A phenylalanine on one of the target's helices offers its ring to both helices of an 82-residue minibinder. The target is a MAE-28990/MAE-18760-like HEPN domain-containing protein from Alphaproteobacteria. All structures and binding outcomes here are computed, and none has been measured.

Target sequence: MDEEISRFMLLAARLEFFLVNLTHEFAHVDSETRVVRGVNWDQVGQSLEGIRPFEDFDFSKSGFQIFKDTIPQRLVAKNGGGLKWDSDEIKVSSWQVLLGRSYAQVRNNVAHGNKAQLSAPFTHDRTKDLLEAGHHLIHFIAGEYSSDESWSNAIQFS

Starting binder: SRLRRQLQALAQGFNRSLEQLFKVYFAERRQIYDAADDLGDDDVDDALDRLYDGEQDAYDFIYDFNTRPFRAVLAELRREEQ

Here is the predicted structure of the unmutated complex.
């Protein structure tokens, strides 16, 4: 498991570095003390929609169908105190939601430890499936933006 | 071309720095777990928190250090190839 997580973290970091250096619009920029914190997945999703409309995309052959089929649970406060997992009933119907909700939650849980998710229910085969789907999604995104760029060989995604 | 080689070298340097960072992180995390019998639960949690915070700081440094020169070379390459 540590080896699979480490490989995923490396691939995710490579994709993040690639995207934020491709255009500043793909970057979240901290207003005061930080230059770049991470990828603006809403902007990446908008760009991808113009290239590959979500409604026309064949997810069955993508390797990342799980990110469309599963809405990631989020921690929310209970009315009486404490925490619970909340299931969003919003369907994944856009690249922005797929990237910013499904993928970003997996990346955050893996890359930044338990701070974003206090007790994840995805500690079994589910986590392995999400990591594999993440690898497919990373390679898909990198392929969409690097295949037409003359510097595409400068970023290695293996 | 020279600019493409510079981009590749910068990307390879970034990749090597990240590989070393993650290697160190998992090795240090393993050391904390190996010492867990001698530490209390709160001390293990504190050590893991400090390790994670140091990992984040190092990641941010590697990221920021490599972004500016990479963007500069990329911008020059795009101008020459248009």
């Amino acid at each position: 498991m540590d080896e699979e997580i480490s490989r995923f973290m490396l691939l995710a970091a490579r994709l993040e570095f690639f995207l934020v250096n491709l255009t500043h619009e793909f970057a979240h920029v901290d207003s005061e003390t930080r230059v770049v914190r991470g990828v603006n997945w809403d902007q990446v999703g908008q760009s991808l929609e113009g290239i590959r409309p979500f409604e026309d995309f064949d997810f069955s052959k993508s390797g990342f169908q799980i990110f469309k089929d599963t809405i990631p649970q989020r921690l929310v406060a209970k009315n009486g105190g404490g925490l619970k997992w909340d299931s969003d009933e919003i369907k994944v119907s856009s690249w922005q939601v797929l990237l910013g909700r499904s993928y970003a939650q997996v990346r955050n849980n893996v890359a930044h430890g338990n701070k974003a998710q206090l007790s994840a229910p995805f500690t079994h085969d589910r986590t392995k499936d999400l990591l594999e789907a993440g690898h497919h999604l990373i390679h898909f995104i990198a392929g969409e933006y690097s295949s037409d760029e003359s510097w595409s060989n400068a970023i290695q995604f293996s | 071309s020279r600019l493409r080689r510079q981009l590749q070298a910068l990307a390879q340097g970034f990749n090597r720095s990240l590989e070393q960072l993650f290697k160190v992180y998992f090795a240090e995390r393993r050391q904390i777990y190996d010492a867990a019998d001698d530490l209390g639960d709160d001390d293990v949690d504190d050590a893991l928190d400090r390790l994670y915070d140091g990992e984040q700081d190092a990641y941010d440094f590697i990221y920021d250090f490599n972004t500016r020169p990479f963007r500069a070379v990329l911008a020059e390459l795009r101008r020459e190839e248009q």

Each mutant is made from, and compared with, the best design so far, called the reference. Every swap is in the binder.

How do F26H and L74M together affect binding to the target? Unfavourably: predicted binding suffers, and the starting design remains the reference. On binder helix 1, F26 rests against target D2, I5, S6 and M9, while L74 on helix 2 meets target W151. The mutant cannot be placed reliably, so its contacts are unknown, and neither swap can be blamed alone.

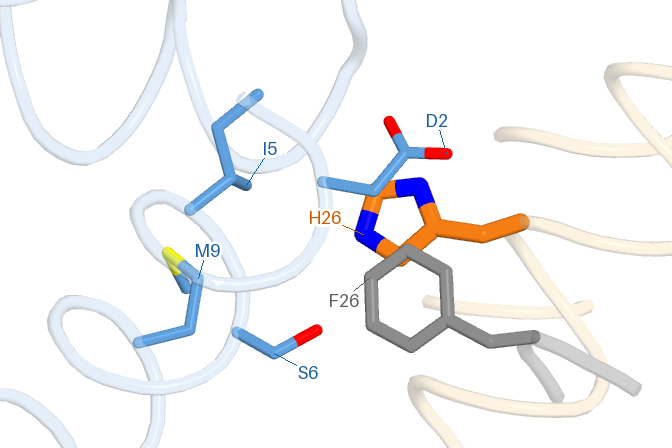
F26H, with the old side chain in gray, the new one in orange, and target D2, I5, S6 and M9 in blue. Dashes in these pictures mark polar contacts in a single prediction; the text counts only contacts that most of the models share.

Would L18I hurt how the binder sticks? No, it is predicted to help greatly, and this mutant becomes the reference. The helix 1 leucine only grazes target L10 and A13, whereas isoleucine settles against L10. Branching nearer the backbone may suit this hydrophobic patch. Elsewhere, binder F14 gains target A13 and binder D64 gains target V35, though binder L7 leaves target W151.

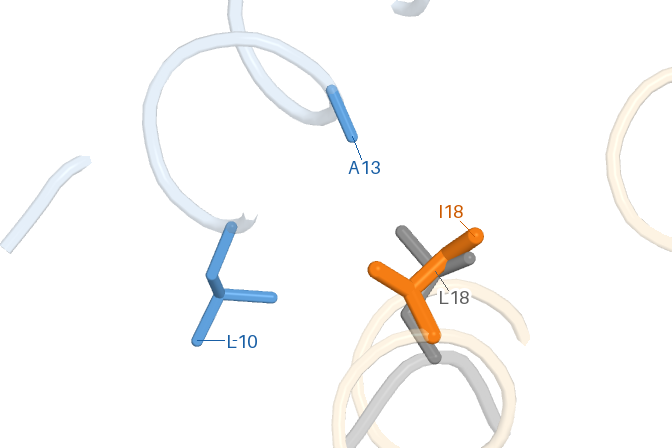
L18I beside target L10 and A13.

Is the mutant with E19W and Y52H a tighter or a looser binder than the reference? Far looser, by prediction. Binder E19 lies against target L10 and forms a salt bridge with target R14, while Y52 on helix 2 leans on target H112. No dependable placement emerges for the mutant. The lost charge, the added bulk or the smaller ring at 52 could each contribute.

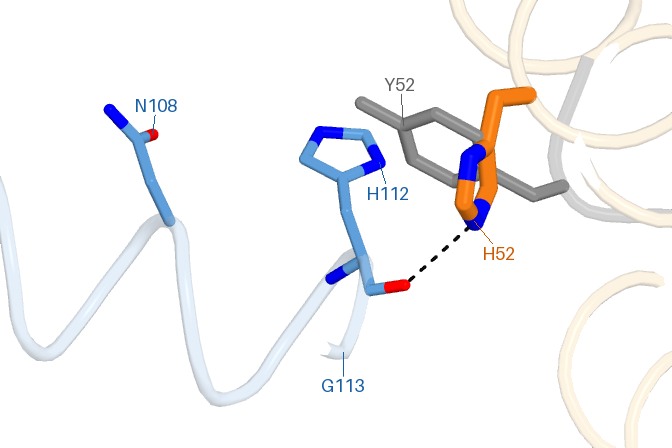
Y52H with target N108, H112 and G113.

Do F70Y and L74R reduce the binder's hold? Yes, the modelled hold is reduced. In the reference, both helix 2 residues touch target W151. The new tyrosine keeps target F17 and N21 but loses W151 and I155, and the arginine lies against target L22 instead. More polar side chains probably suit the tryptophan less well, although the two effects cannot be separated.

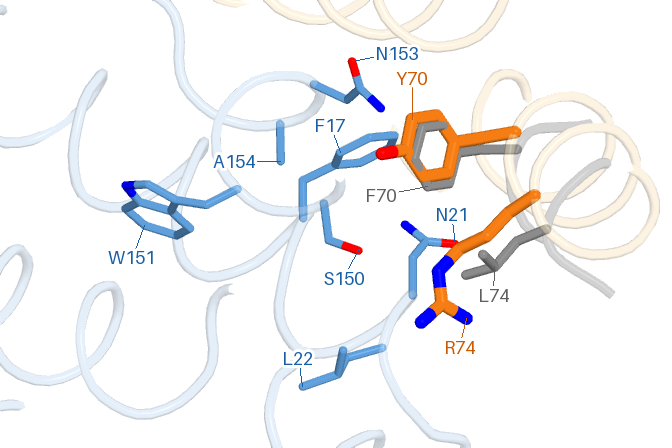
F70Y and L74R near target F17, N21, L22 and W151.

If we introduced I18W, should we expect the binder to improve? No, expect a steep decline. Binder I18 fits against target L10, but with tryptophan there the complex cannot be modelled with confidence. Since leucine and isoleucine are both accommodated, the double ring is probably too large for the space.

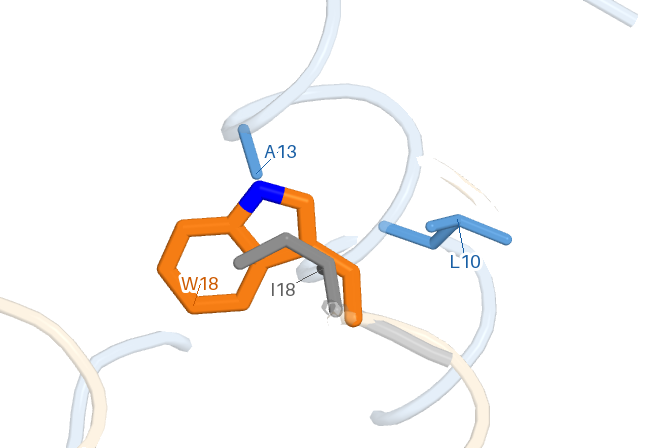
I18W beside target L10 and A13.

Would F26N make the binder better? Probably not; it looks far worse. The binder's phenylalanine covers target D2, I5, S6 and M9, and the asparagine mutant has no trustworthy bound arrangement. A small polar amide presumably cannot replace a ring against the greasy isoleucine and methionine.

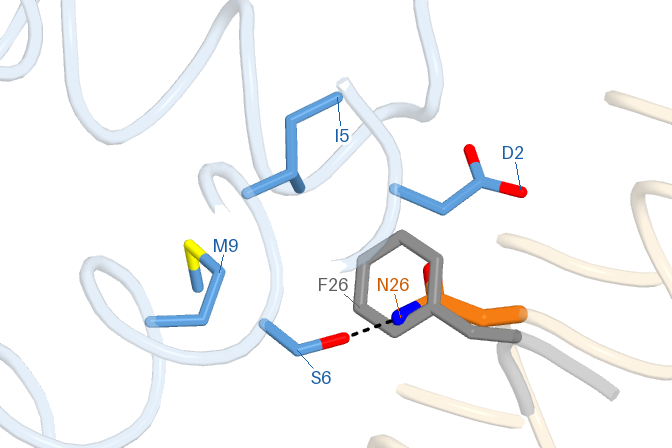
F26N with target D2, I5, S6 and M9.

What effect do Q8R and N15D have on binding? A favourable one: predicted binding improves, and both helix 1 swaps are carried forward. Binder N15 hydrogen-bonds to target R14, and aspartate turns that link into a salt bridge. Binder R8 lies against target A154, which glutamine only brushed. Charge pairing is a plausible reason, but neither swap is tested alone, and new contacts also appear at target A116 and Q117.

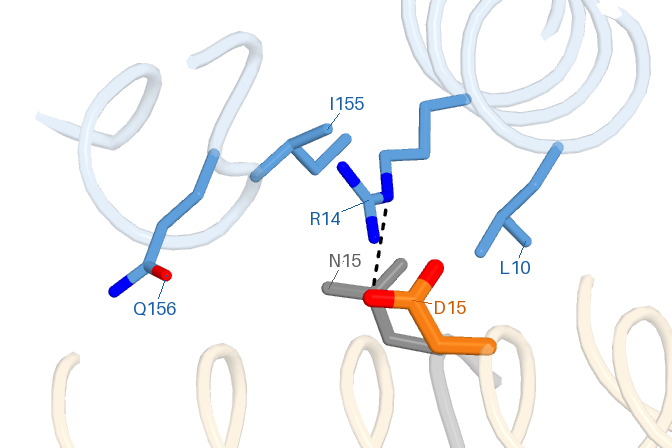
N15D among target L10, R14, I155 and Q156.

Would T67Y hurt how the binder sticks? No real effect is predicted, so the reference keeps threonine. On helix 2, T67 skims target F17, N21 and V36, while tyrosine makes fuller contact with target V20, N21 and V36. Links to target N114, A116 and Q117 disappear, however, which may cancel the gains.

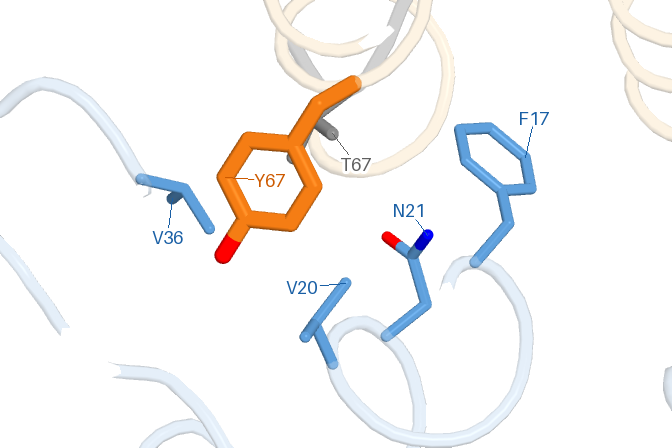
T67Y facing target F17, V20, N21 and V36.

Relative to the reference, does the mutant with Y33N and T67A bind more tightly or more loosely? More loosely, as computed. Y33 on helix 1 hydrogen-bonds to the backbone of target N114, whereas asparagine finds no lasting partner. Binder A67 still skims target F17 and N21 but no longer reaches V36. Contacts with target A116 and Q117 also go, and either swap could be responsible.

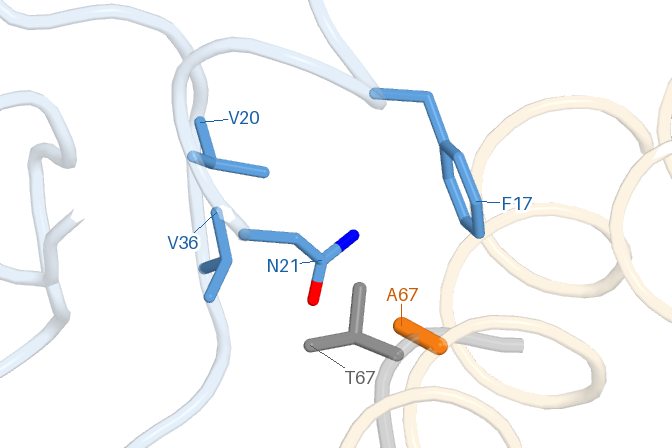
T67A facing target F17, V20, N21 and V36.

Does Y25K reduce how well the binder holds on? Yes, the predicted hold is sharply reduced. Y25 on helix 1 sits against target A111 and hydrogen-bonds to its backbone, while lysine makes no persistent contact. The salt bridge from binder R29 to target D2 is lost too. A rigid ring tipped with a hydroxyl seems to suit this spot better than a flexible, charged chain.

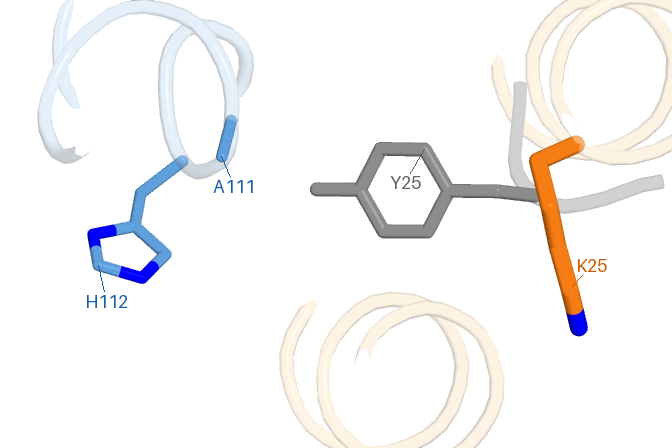
Y25K beside target A111 and H112.

Should we expect an improvement from L7S and R29A? No, expect a large decline. On helix 1, L7 scarcely reaches target W151 and A154, while R29 forms a salt bridge with target D2 and a hydrogen bond to the backbone of target A111. The mutant's placement is uncertain. Losing the arginine looks the likelier cause, but the pairing leaves that unproven.

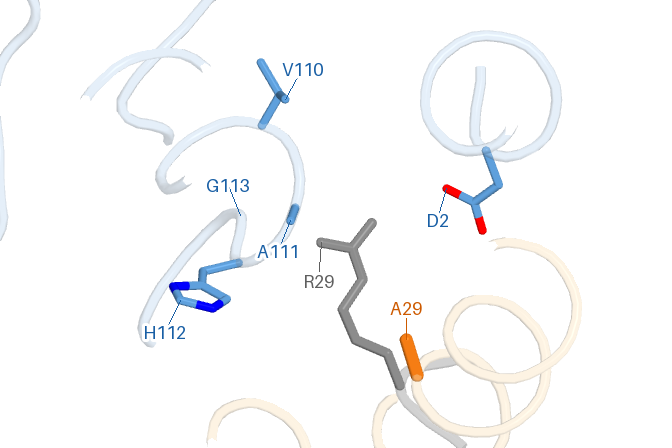
R29A laid onto the earlier design's pose, with target D2, V110, A111, H112 and G113.

Would R71I make the binder better? Probably not; it looks worse. R71 on helix 2 hydrogen-bonds to target N21 and the backbone of target V20. Isoleucine, whose side chain can form no such bonds, only just reaches N21. The position appears to need a long hydrogen-bond donor.

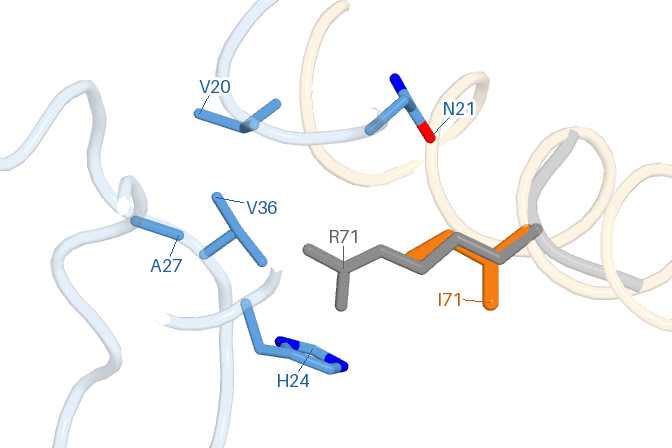
R71I near target V20, N21, H24, A27 and V36.

How do Y33D and Y63F affect binding? Favourably: computed binding improves, and this mutant becomes the reference. On helix 2, F63 gives up the tyrosine's hydrogen bonds to the backbone of target A13 and F17, stays against target E16, F17 and V20, and adds V36. This largely hydrophobic patch may prefer a plain ring, though neither swap is isolated. Binder D33 loses the bond to the backbone of target N114, but binder R29 gains one there while leaving target D2.

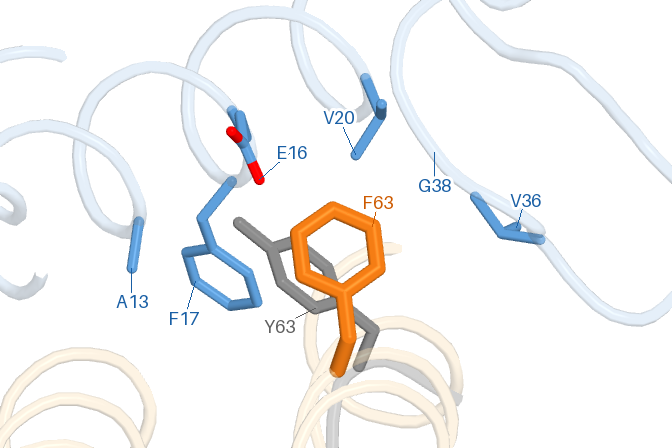
Y63F among target A13, E16, F17, V20 and V36.

Would E81H hurt how the binder sticks? No, the prediction shows little effect, and the reference stands. E81, near the end of helix 2, hydrogen-bonds to target S150, whereas histidine makes no stable contact. This peripheral bond may be worth little because water can readily replace it.

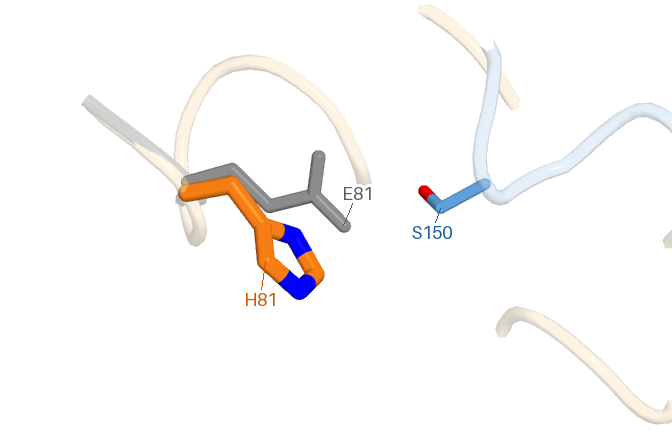
E81H beside target S150.

Is the mutant with F14W and F26W tighter or looser than the reference? Much looser, as modelled. On helix 1, W14 keeps the phenylalanine's contacts with target A13 and F17 and adds target R14, while W26 keeps target I5 but loses D2. Binder D15 and E19 both come away from target L10. The larger rings may disturb the fit of the helix, though their shares are unknown.

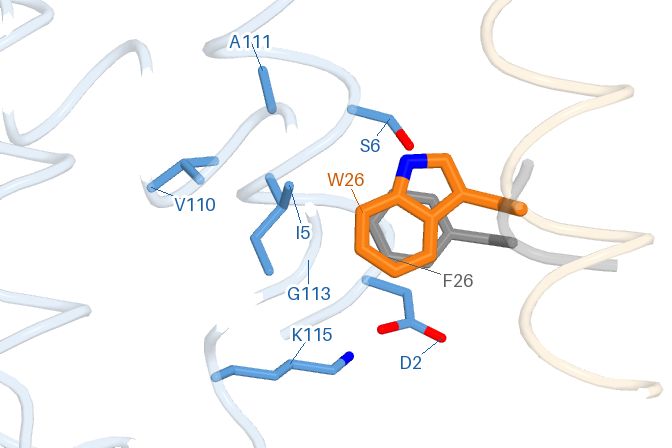
F26W with target D2, I5, S6, V110 and A111.

Do F26K and Y59K reduce the binder's hold? Yes, the predicted hold falls greatly. Binder F26 contacts target D2 and I5, and Y59 on helix 2 rests on target A13 while hydrogen-bonding to target E16 and R107. The mutant yields no reliable complex. Despite the acidic neighbours, two lysines apparently cannot stand in for these rings.

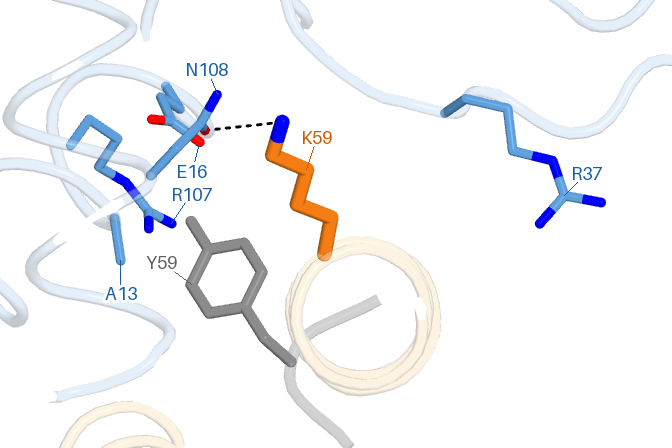
Y59K among target A13, E16, R37, R107 and N108.

If we introduced L48F, should we expect the binder to improve? No, expect no meaningful change, so leucine stays. Both side chains reach from helix 2 to target K115, and binder R29 loses its bond to the backbone of target N114. The ring finds no new partner, which may explain why its extra size brings no benefit.

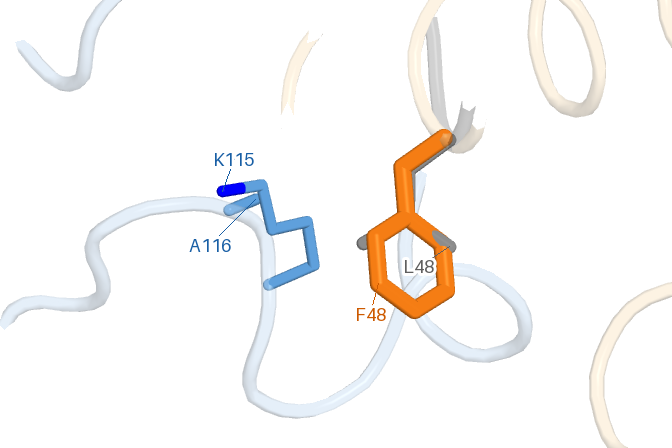
L48F beside target K115 and A116.

The best design overall carries Q8R, N15D, L18I, Y33D and Y63F, and is predicted to bind far better than the start.

Final binder: SRLRRQLRALAQGFDRSIEQLFKVYFAERRQIDDAADDLGDDDVDDALDRLYDGEQDAYDFIFDFNTRPFRAVLAELRREEQ

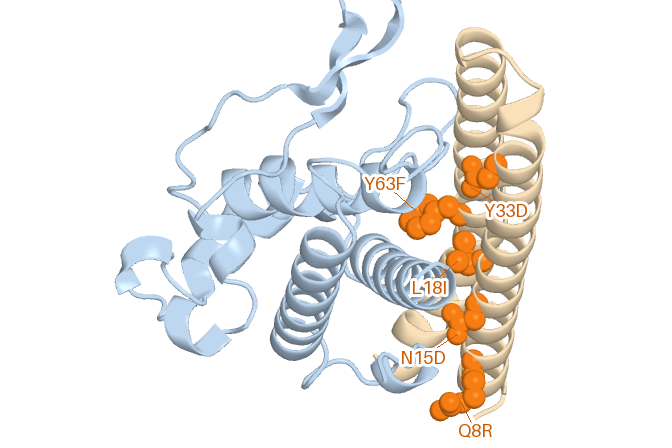
The final complex, with the target in pale blue, the binder in pale orange, and side chains that differ from the start as orange spheres.

The predictions favour closely fitted hydrophobic side chains along the middle of the interface. The clearest cases are isoleucine at binder 18, against target L10, and phenylalanine at 26, against target I5. Paired swaps also suggest phenylalanines at binder 14, 63 and 70, around target F17, and leucine at 74, against target W151.

Around this core, they favour tyrosine at binder 25 for target A111 and arginine at 71 for the backbone of target V20. Less direct evidence supports binder R8 near target N153, binder D15 opposite target R14, and keeping binder E19, R29, Y52 and Y59. Binder positions 48, 67 and 81 each accept a ring without clear gain.

The changes to avoid are tryptophan in the helix 1 core, polar or charged replacements for its packed rings, added polarity beside target W151, and removal of the hydrogen-bonding side chains at binder 25 and 71.